Binder substitutions against a Rhizobium DUF4242 protein

The site on this Rhizobium DUF4242 domain-containing protein posed a mixed chemical problem. A binder had to cover hydrophobic side chains on a sheet and an adjoining loop while accommodating nearby charges and exposed backbone.

Target sequence: MPQYMVERHLPGITPEQLSAAASRAKNVTAEMTSQGKPVRYLRSTFVPSEERSFCLFDASSEQDVKEANERAEIPLLRITEVKHISADDVV

Starting binder: MEEIPSKAQQELFKKAREDPEGFLEALVEEGLITREKVEKYKREMGDDKTAAIMLAMVVAEKMSQ

Folding the sequences together gives this model.
């Protein structure tokens, strides 16, 4: 399944709000998968100094990733299809 | 899983976003990845910024180990 990186700008987000957003992303993607639109929330990194997050998803299409973010009510700045980076390629 | 990076890791993401080409070159100069592999990832992702951010995630993860 293709992988997508979602970049977000999250000005003013608190740790509690960030945790809640992550929980909603997990719940929404599980619900979409049960409805026949496979989407998995893989992981994310939040960079406090920039108020940005970079989140990884598996999905059948970019549109399904967009739908997941819309339903989870999480800001989306950019979606890009990405490829796996082998940890062995980096020292 | 939500990761909140260290101050050093946050600088990686800032550099990758603000100066993708410079970030990628610095990784090669520091011996963290070969130039051949950087060029491969740039081609596969079609975007230097995306390749830089994805590599920053891997580097940050290794710094946490």
């Amino acid at each position: 399944m293709p992988q997508y990186m979602v970049e977000r700008h999250l000005p003013g987000i608190t740790p509690e709000q960030l945790s809640a957003a992550a929980s909603r992303a997990k719940n929404v993607t599980a619900e979409m998968t049960s409805q026949g639109k496979p989407v998995r929330y893989l992981r994310s990194t939040f960079v406090p100094s920039e108020e940005r997050s970079f989140c990884l998803f598996d999905a059948s299409s970019e549109q399904d990733v967009k739908e997941a973010n819309e339903r989870a009510e999480i800001p989306l700045l950019r979606i890009t299809e990405v490829k796996h980076i082998s940890a062995d390629d980096v020292v | 899983m939500e990761e909140i990076p260290s101050k050093a890791q946050q600088e990686l993401f800032k550099k990758a976003r603000e100066d993708p080409e410079g970030f990628l070159e610095a990784l090669v100069e520091e011996g963290l990845i070969t130039r051949e592999k950087v060029e491969k990832y740039k081609r596969e992702m079609g975007d230097d910024k995306t390749a830089a951010i994805m590599l920053a995630m891997v580097v940050a993860e290794k710094m946490s180990q």

The starting binder laid its N-terminal segment along target Ser44 and Phe46, and its helices across target Val47, Phe54, Leu56 and Ile85. All structures and effects on binding came from a model's assessment of the interface, not from measurement. Each mutant was compared with the parent sequence, meaning the best design up to that point.

1. Phe13→Thr with Lys49→Arg was predicted to be harmful. The smaller Thr13 still met target Val47 and Phe54 but lost Thr45, and binder Ile4 and Pro5 also lost packing. Arg49, like lysine, paired with target Glu7 while lying near the positive Arg78. Neither substitution was kept.

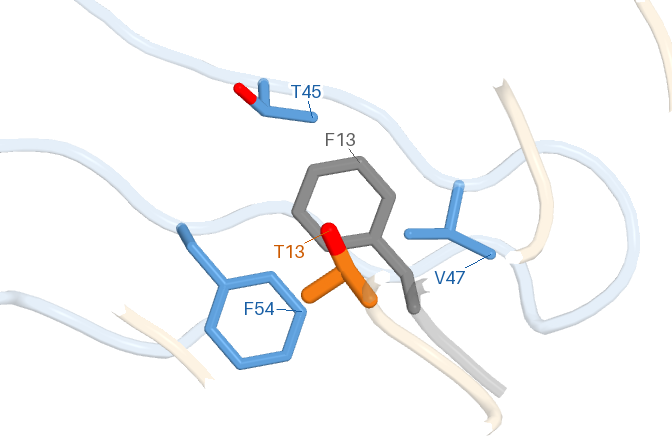
Phe13→Thr beside target Thr45, Val47 and Phe54, with the old side chain gray, the new one orange and target residues blue. Dashes in these pictures mark polar contacts in a single prediction; a bond that most other predictions lack is treated as absent in the text.

2. Met1→Gln with Glu3→Met improved predicted binding. Both positions kept their backbone hydrogen bonds to the target strand. Gln1 added contact with target Tyr41, Met3 with target Thr45, and binder Glu2 with target Leu18. Fuller packing around the paired backbones plausibly helped, and this mutant became the parent sequence.

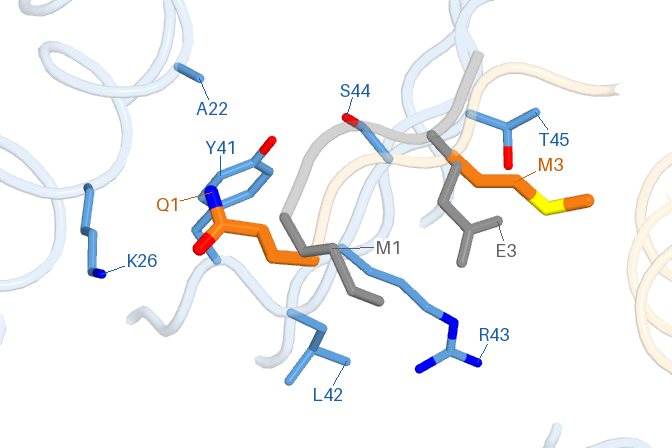
Met1→Gln and Glu3→Met near target Tyr41, Ser44 and Thr45.

3. Tyr41→Leu, Leu55→Tyr and Lys62→Arg made the design much less likely to bind, by the model. Binder Tyr41 had hydrogen-bonded to target Asp89 and the Ser86 backbone, which a leucine side chain cannot do. Leu55 had rested on target Ile85, and Lys62 had bonded to the backbone of target Ala87 and Val90. The mutant could not be placed reliably, leaving the cause unresolved.

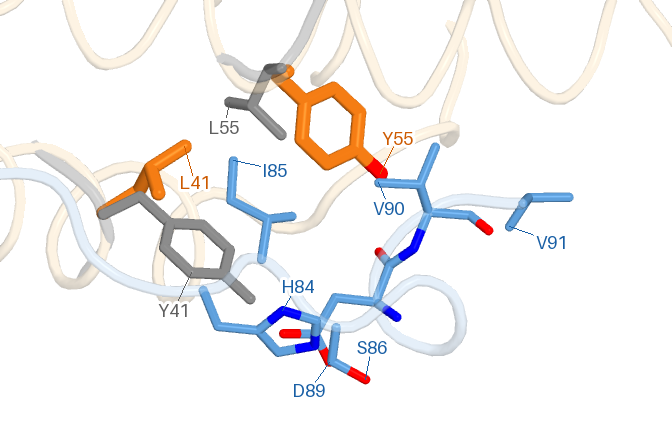
Tyr41→Leu and Leu55→Tyr overlaid on the parent pose, near target Ile85, Ser86 and Asp89.

4. Phe13→Ile with Leu32→Arg left predicted binding about unchanged. Ile13 retained target Val47 and Phe54 but lost Thr45. Arg32 added a hydrogen bond to the target Val91 backbone, while binder Lys49 lost its salt bridge to target Glu7. Gains and losses may have balanced, and the parent sequence stood.

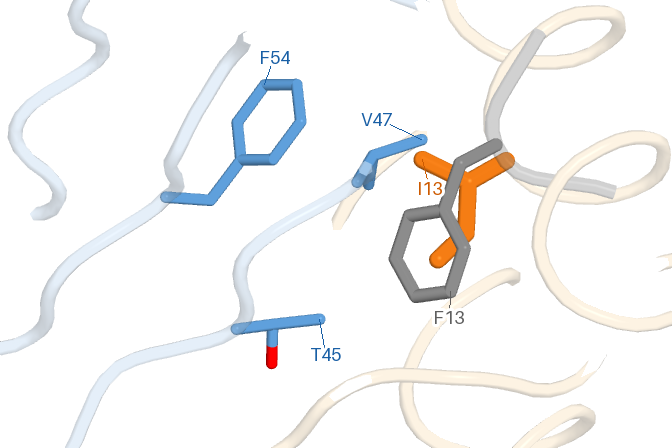
Phe13→Ile with target Thr45, Val47 and Phe54.

5. Met3→Thr, Leu32→Trp and Asp47→Lys came out far behind in the prediction. Position 3 lost its backbone bonds to target Ser44 and Phe46, and charge reversal at 47 removed a salt bridge to target Arg78. Either loss could have mattered. Trp32 preserved the backbone bond to target Val91.

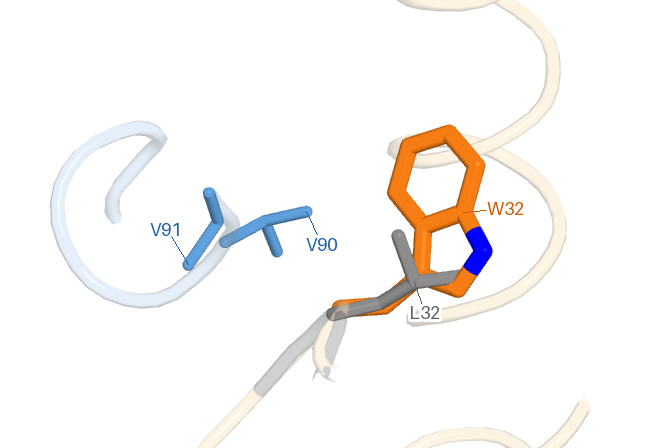
Leu32→Trp near target Val90 and Val91, with the parent overlaid on the mutant pose.

6. Met45→Glu with Ile53→Tyr was predicted to bind far more weakly, and no dependable pose emerged. Met45 had covered target Val82, Lys83 and Ile85, while Ile53 had met target Met5 and Phe54. A carboxylate and a bulkier ring may have fitted these largely nonpolar patches poorly.

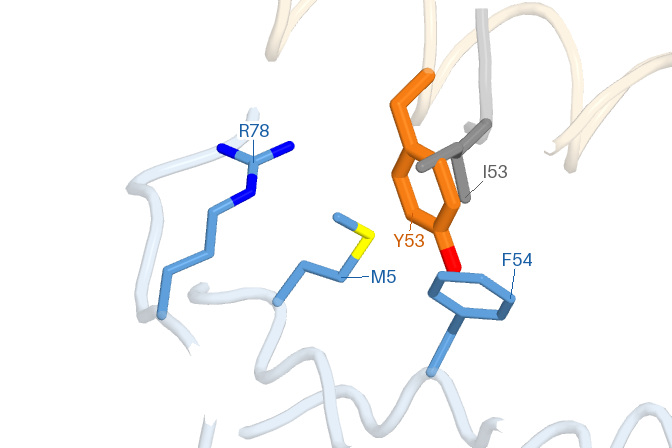
Ile53→Tyr overlaid on the parent pose, near target Met5, Phe54 and Arg78.

7. Gln1→Met, Tyr41→Ala and Leu55→Tyr sharply reduced predicted binding and left the binder's placement uncertain. Alanine removed the ring and hydroxyl that had engaged target Ile85, Ser86 and Asp89. Because Met1 had been compatible with the starting pose, positions 41 and 55 were likelier causes, though again inseparable.

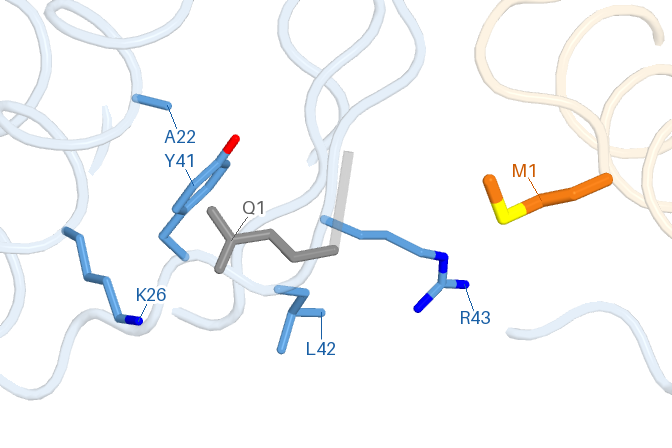
Gln1→Met overlaid on the parent pose, near target Tyr41, Leu42 and Arg43.

8. Lys49→Gln with Glu61→Asp was predicted to bind more tightly. Gln49 gave up the salt bridge to target Glu7 but replaced a like-charge encounter with target Arg78 by a hydrogen bond. Asp61 formed a salt bridge to target Arg43, whereas the longer glutamate had lacked a steady partner. Both plausibly suited these arginines better, and both entered the parent sequence.

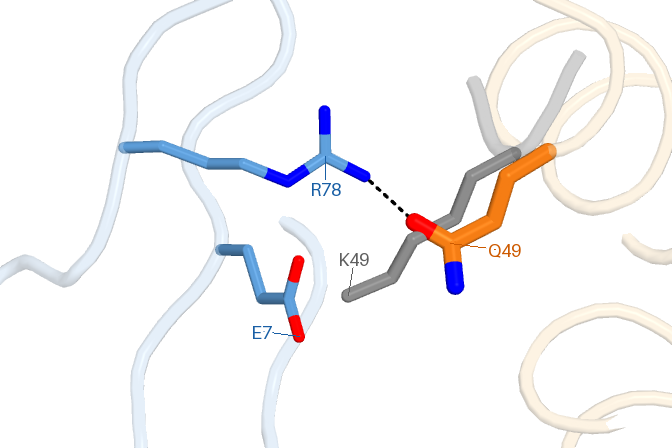
Lys49→Gln with target Glu7 and Arg78.

9. Met45→Trp with Gln49→Ala was predicted to be very harmful. Trp45 still lay against target Val82, Lys83 and Ile85, but binder Met54 lost contact with that isoleucine, perhaps through crowding. Ala49 could not maintain the hydrogen bond to target Arg78 and only grazed it.

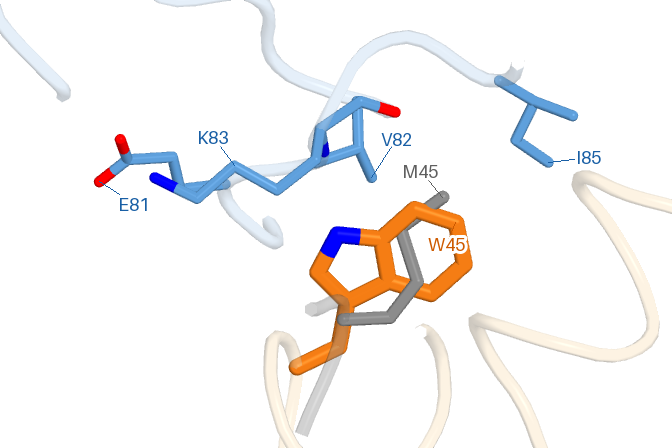
Met45→Trp beside target Val82, Lys83 and Ile85.

10. With Met3→Tyr and Leu32→Glu, the design fell far behind in the prediction and had no trustworthy pose. The old residues had bonded through their backbones, Met3 to target Ser44 and Phe46, and Leu32 to target Val91. Either replacement could in principle do likewise, so these contacts did not explain the result.

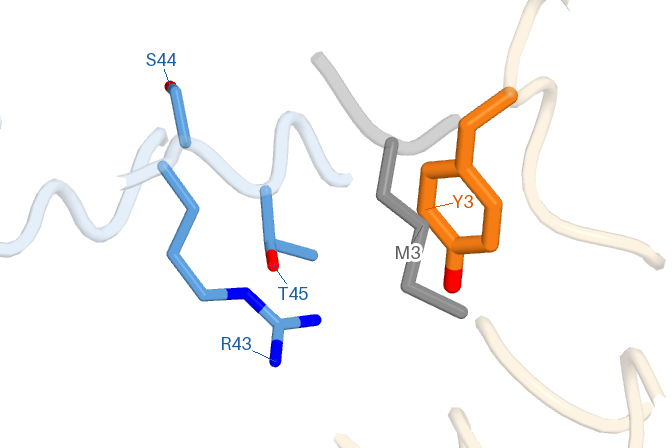
Met3→Tyr overlaid on the parent pose, along target Arg43, Ser44 and Thr45.

11. Gln1→Thr, Ile33→Leu and Met45→Asp made binding much less likely, by the model, which found no convincing arrangement. Gln1 had supplied a backbone bond to target Ser44, and Ile33 had only brushed the target. Putting a short acid where Met45 had covered target Val82 and Ile85 was a plausible cause, echoing mutant 6.

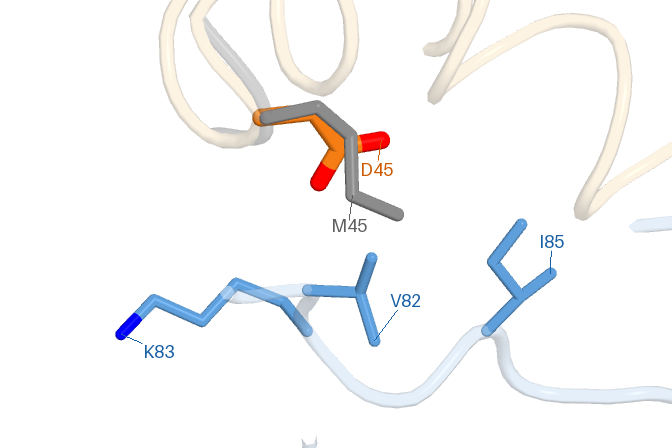
Met45→Asp overlaid on the parent pose, near target Val82, Lys83 and Ile85.

12. After Lys14→Ala and Glu44→Lys, predicted binding was greatly reduced and the complex was poorly defined. Lys14 had lain against target Glu50, and Glu44 against target Lys83. Removing one favorable charge pairing and making the other repulsive may have been responsible.

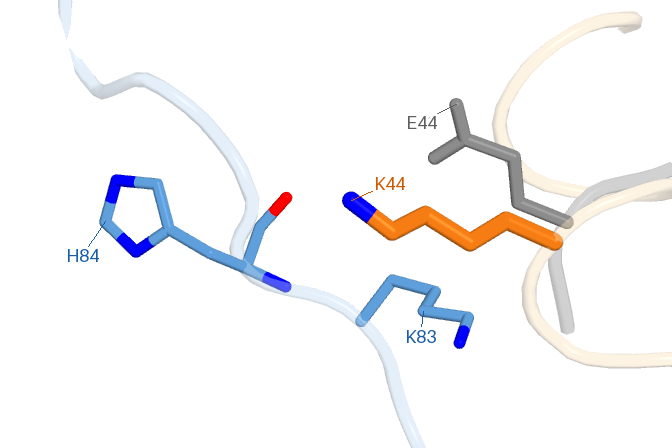
Glu44→Lys overlaid on the parent pose, beside target Lys83 and His84.

13. Ile33→Asn with Asp61→Phe was predicted to bind much more weakly. The salt bridge to target Arg43 disappeared and the binder adopted a different pose, with Asn33 hydrogen-bonded to target Glu73 and Phe61 against target Leu76. These contacts apparently compensated poorly for the earlier arrangement.

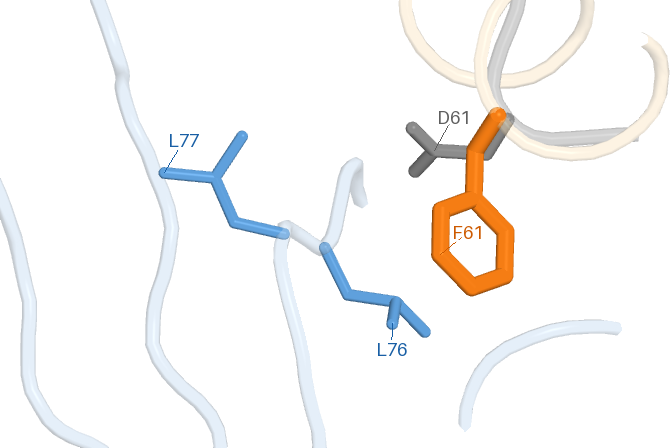
Asp61→Phe near target Leu76 and Leu77, with the parent overlaid on the mutant pose.

14. Glu2→Ile, Lys7→Glu and Asp48→Leu were together predicted to be helpful. Glu2 had touched target Ala22, whereas the branched, nonpolar Ile2 nestled among target Leu18, Ala22 and Ser44. Binder Met57 gained target Met5, although binder Met3 lost target Thr45. Positions 7 and 48 had no steady target partner before or after, so Ile2 offered the most direct explanation, but indirect effects remained possible. All three joined the parent sequence.

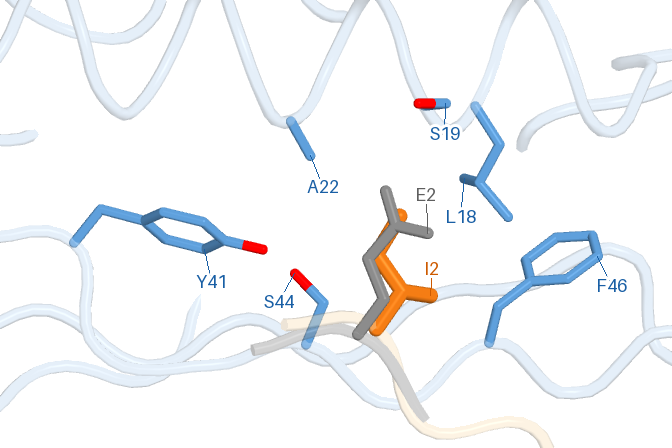
Glu2→Ile among target Leu18, Ala22 and Ser44.

15. Met3→Glu, Gln10→Glu and Lys37→Gln cut predicted binding severely. Glu3 and Glu10 preserved the existing hydrogen bonds, but Gln37 traded a salt bridge with target Asp89 for a bond to its backbone. Binder Tyr41 also lost its packing against target Asp89 and its bond to target Ser86. This loosening, or the added negative charge, could have accounted for the drop.

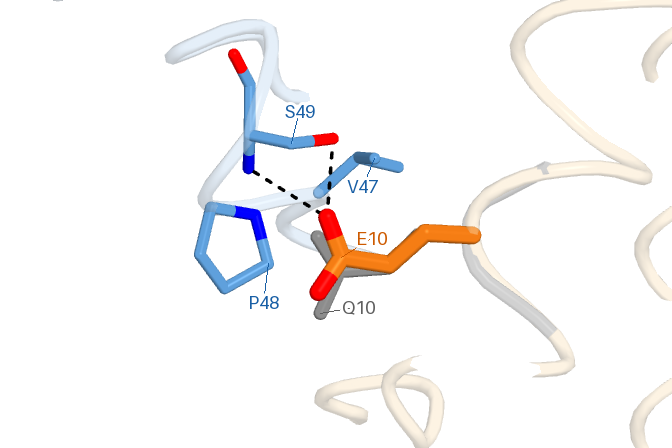
Gln10→Glu with target Val47, Pro48 and Ser49.

16. Phe13→Met, Glu44→Asp and Asp47→Gln came out behind in the prediction. Met13 lost target Thr45, Asp44 stayed against target Lys83, and Gln47 no longer skimmed target Arg78. Binder Gln49 and Thr50 both lost their hydrogen bonds to that arginine. Since mutant 4 had tolerated losing the same Thr45 contact, these bonds seemed the likelier explanation.

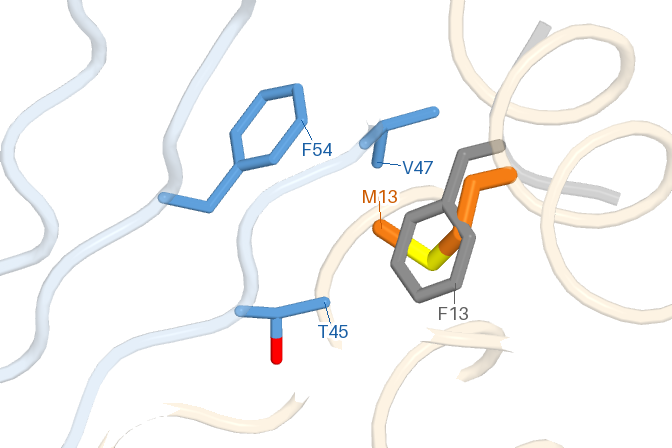
Phe13→Met beside target Thr45, Val47 and Phe54.

Mutant 14 was the best design overall, far ahead of the start in the prediction and with a confidently modelled interface. It carried Met1→Gln, Glu2→Ile, Glu3→Met, Lys7→Glu, Asp48→Leu, Lys49→Gln and Glu61→Asp.

Final binder: QIMIPSEAQQELFKKAREDPEGFLEALVEEGLITREKVEKYKREMGDLQTAAIMLAMVVADKMSQ

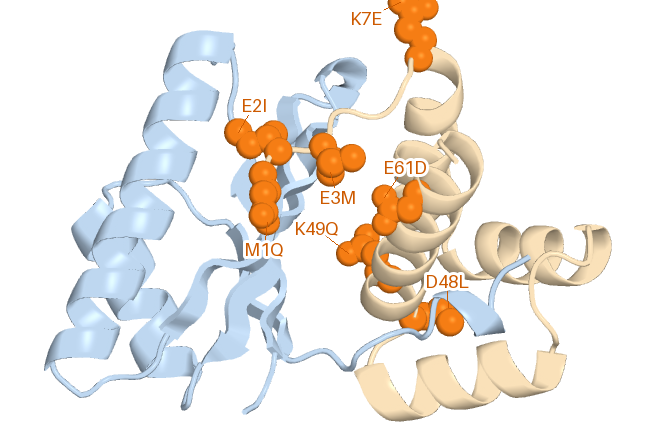
The final complex, with the target pale blue, the binder pale orange and side chains differing from the start as orange spheres.

Because substitutions always came in groups, preferences at single positions remained inferences. The predictions favored an N-terminal segment paired with the backbone of target Ser44 and Phe46, with nonpolar side chains at binder positions 2 and 3. Hydrophobic binder residues 13, 53, 54 and 57 covered the sheet, while Met45, Leu55 and Val58 surrounded target Ile85.

Around that core, the predictions favored matched polar partners: a neutral amide at 49 and Thr50 for target Arg78, aspartate at 61 for target Arg43, Lys37 and Tyr41 for target Asp89, and basic residues at 14 and 17 near target Glu50. They disfavored designs with an acid or tryptophan at 45, tyrosine at 53 or 55, phenylalanine at 61, or lysine at 44 or 47 near the target's own positive charges.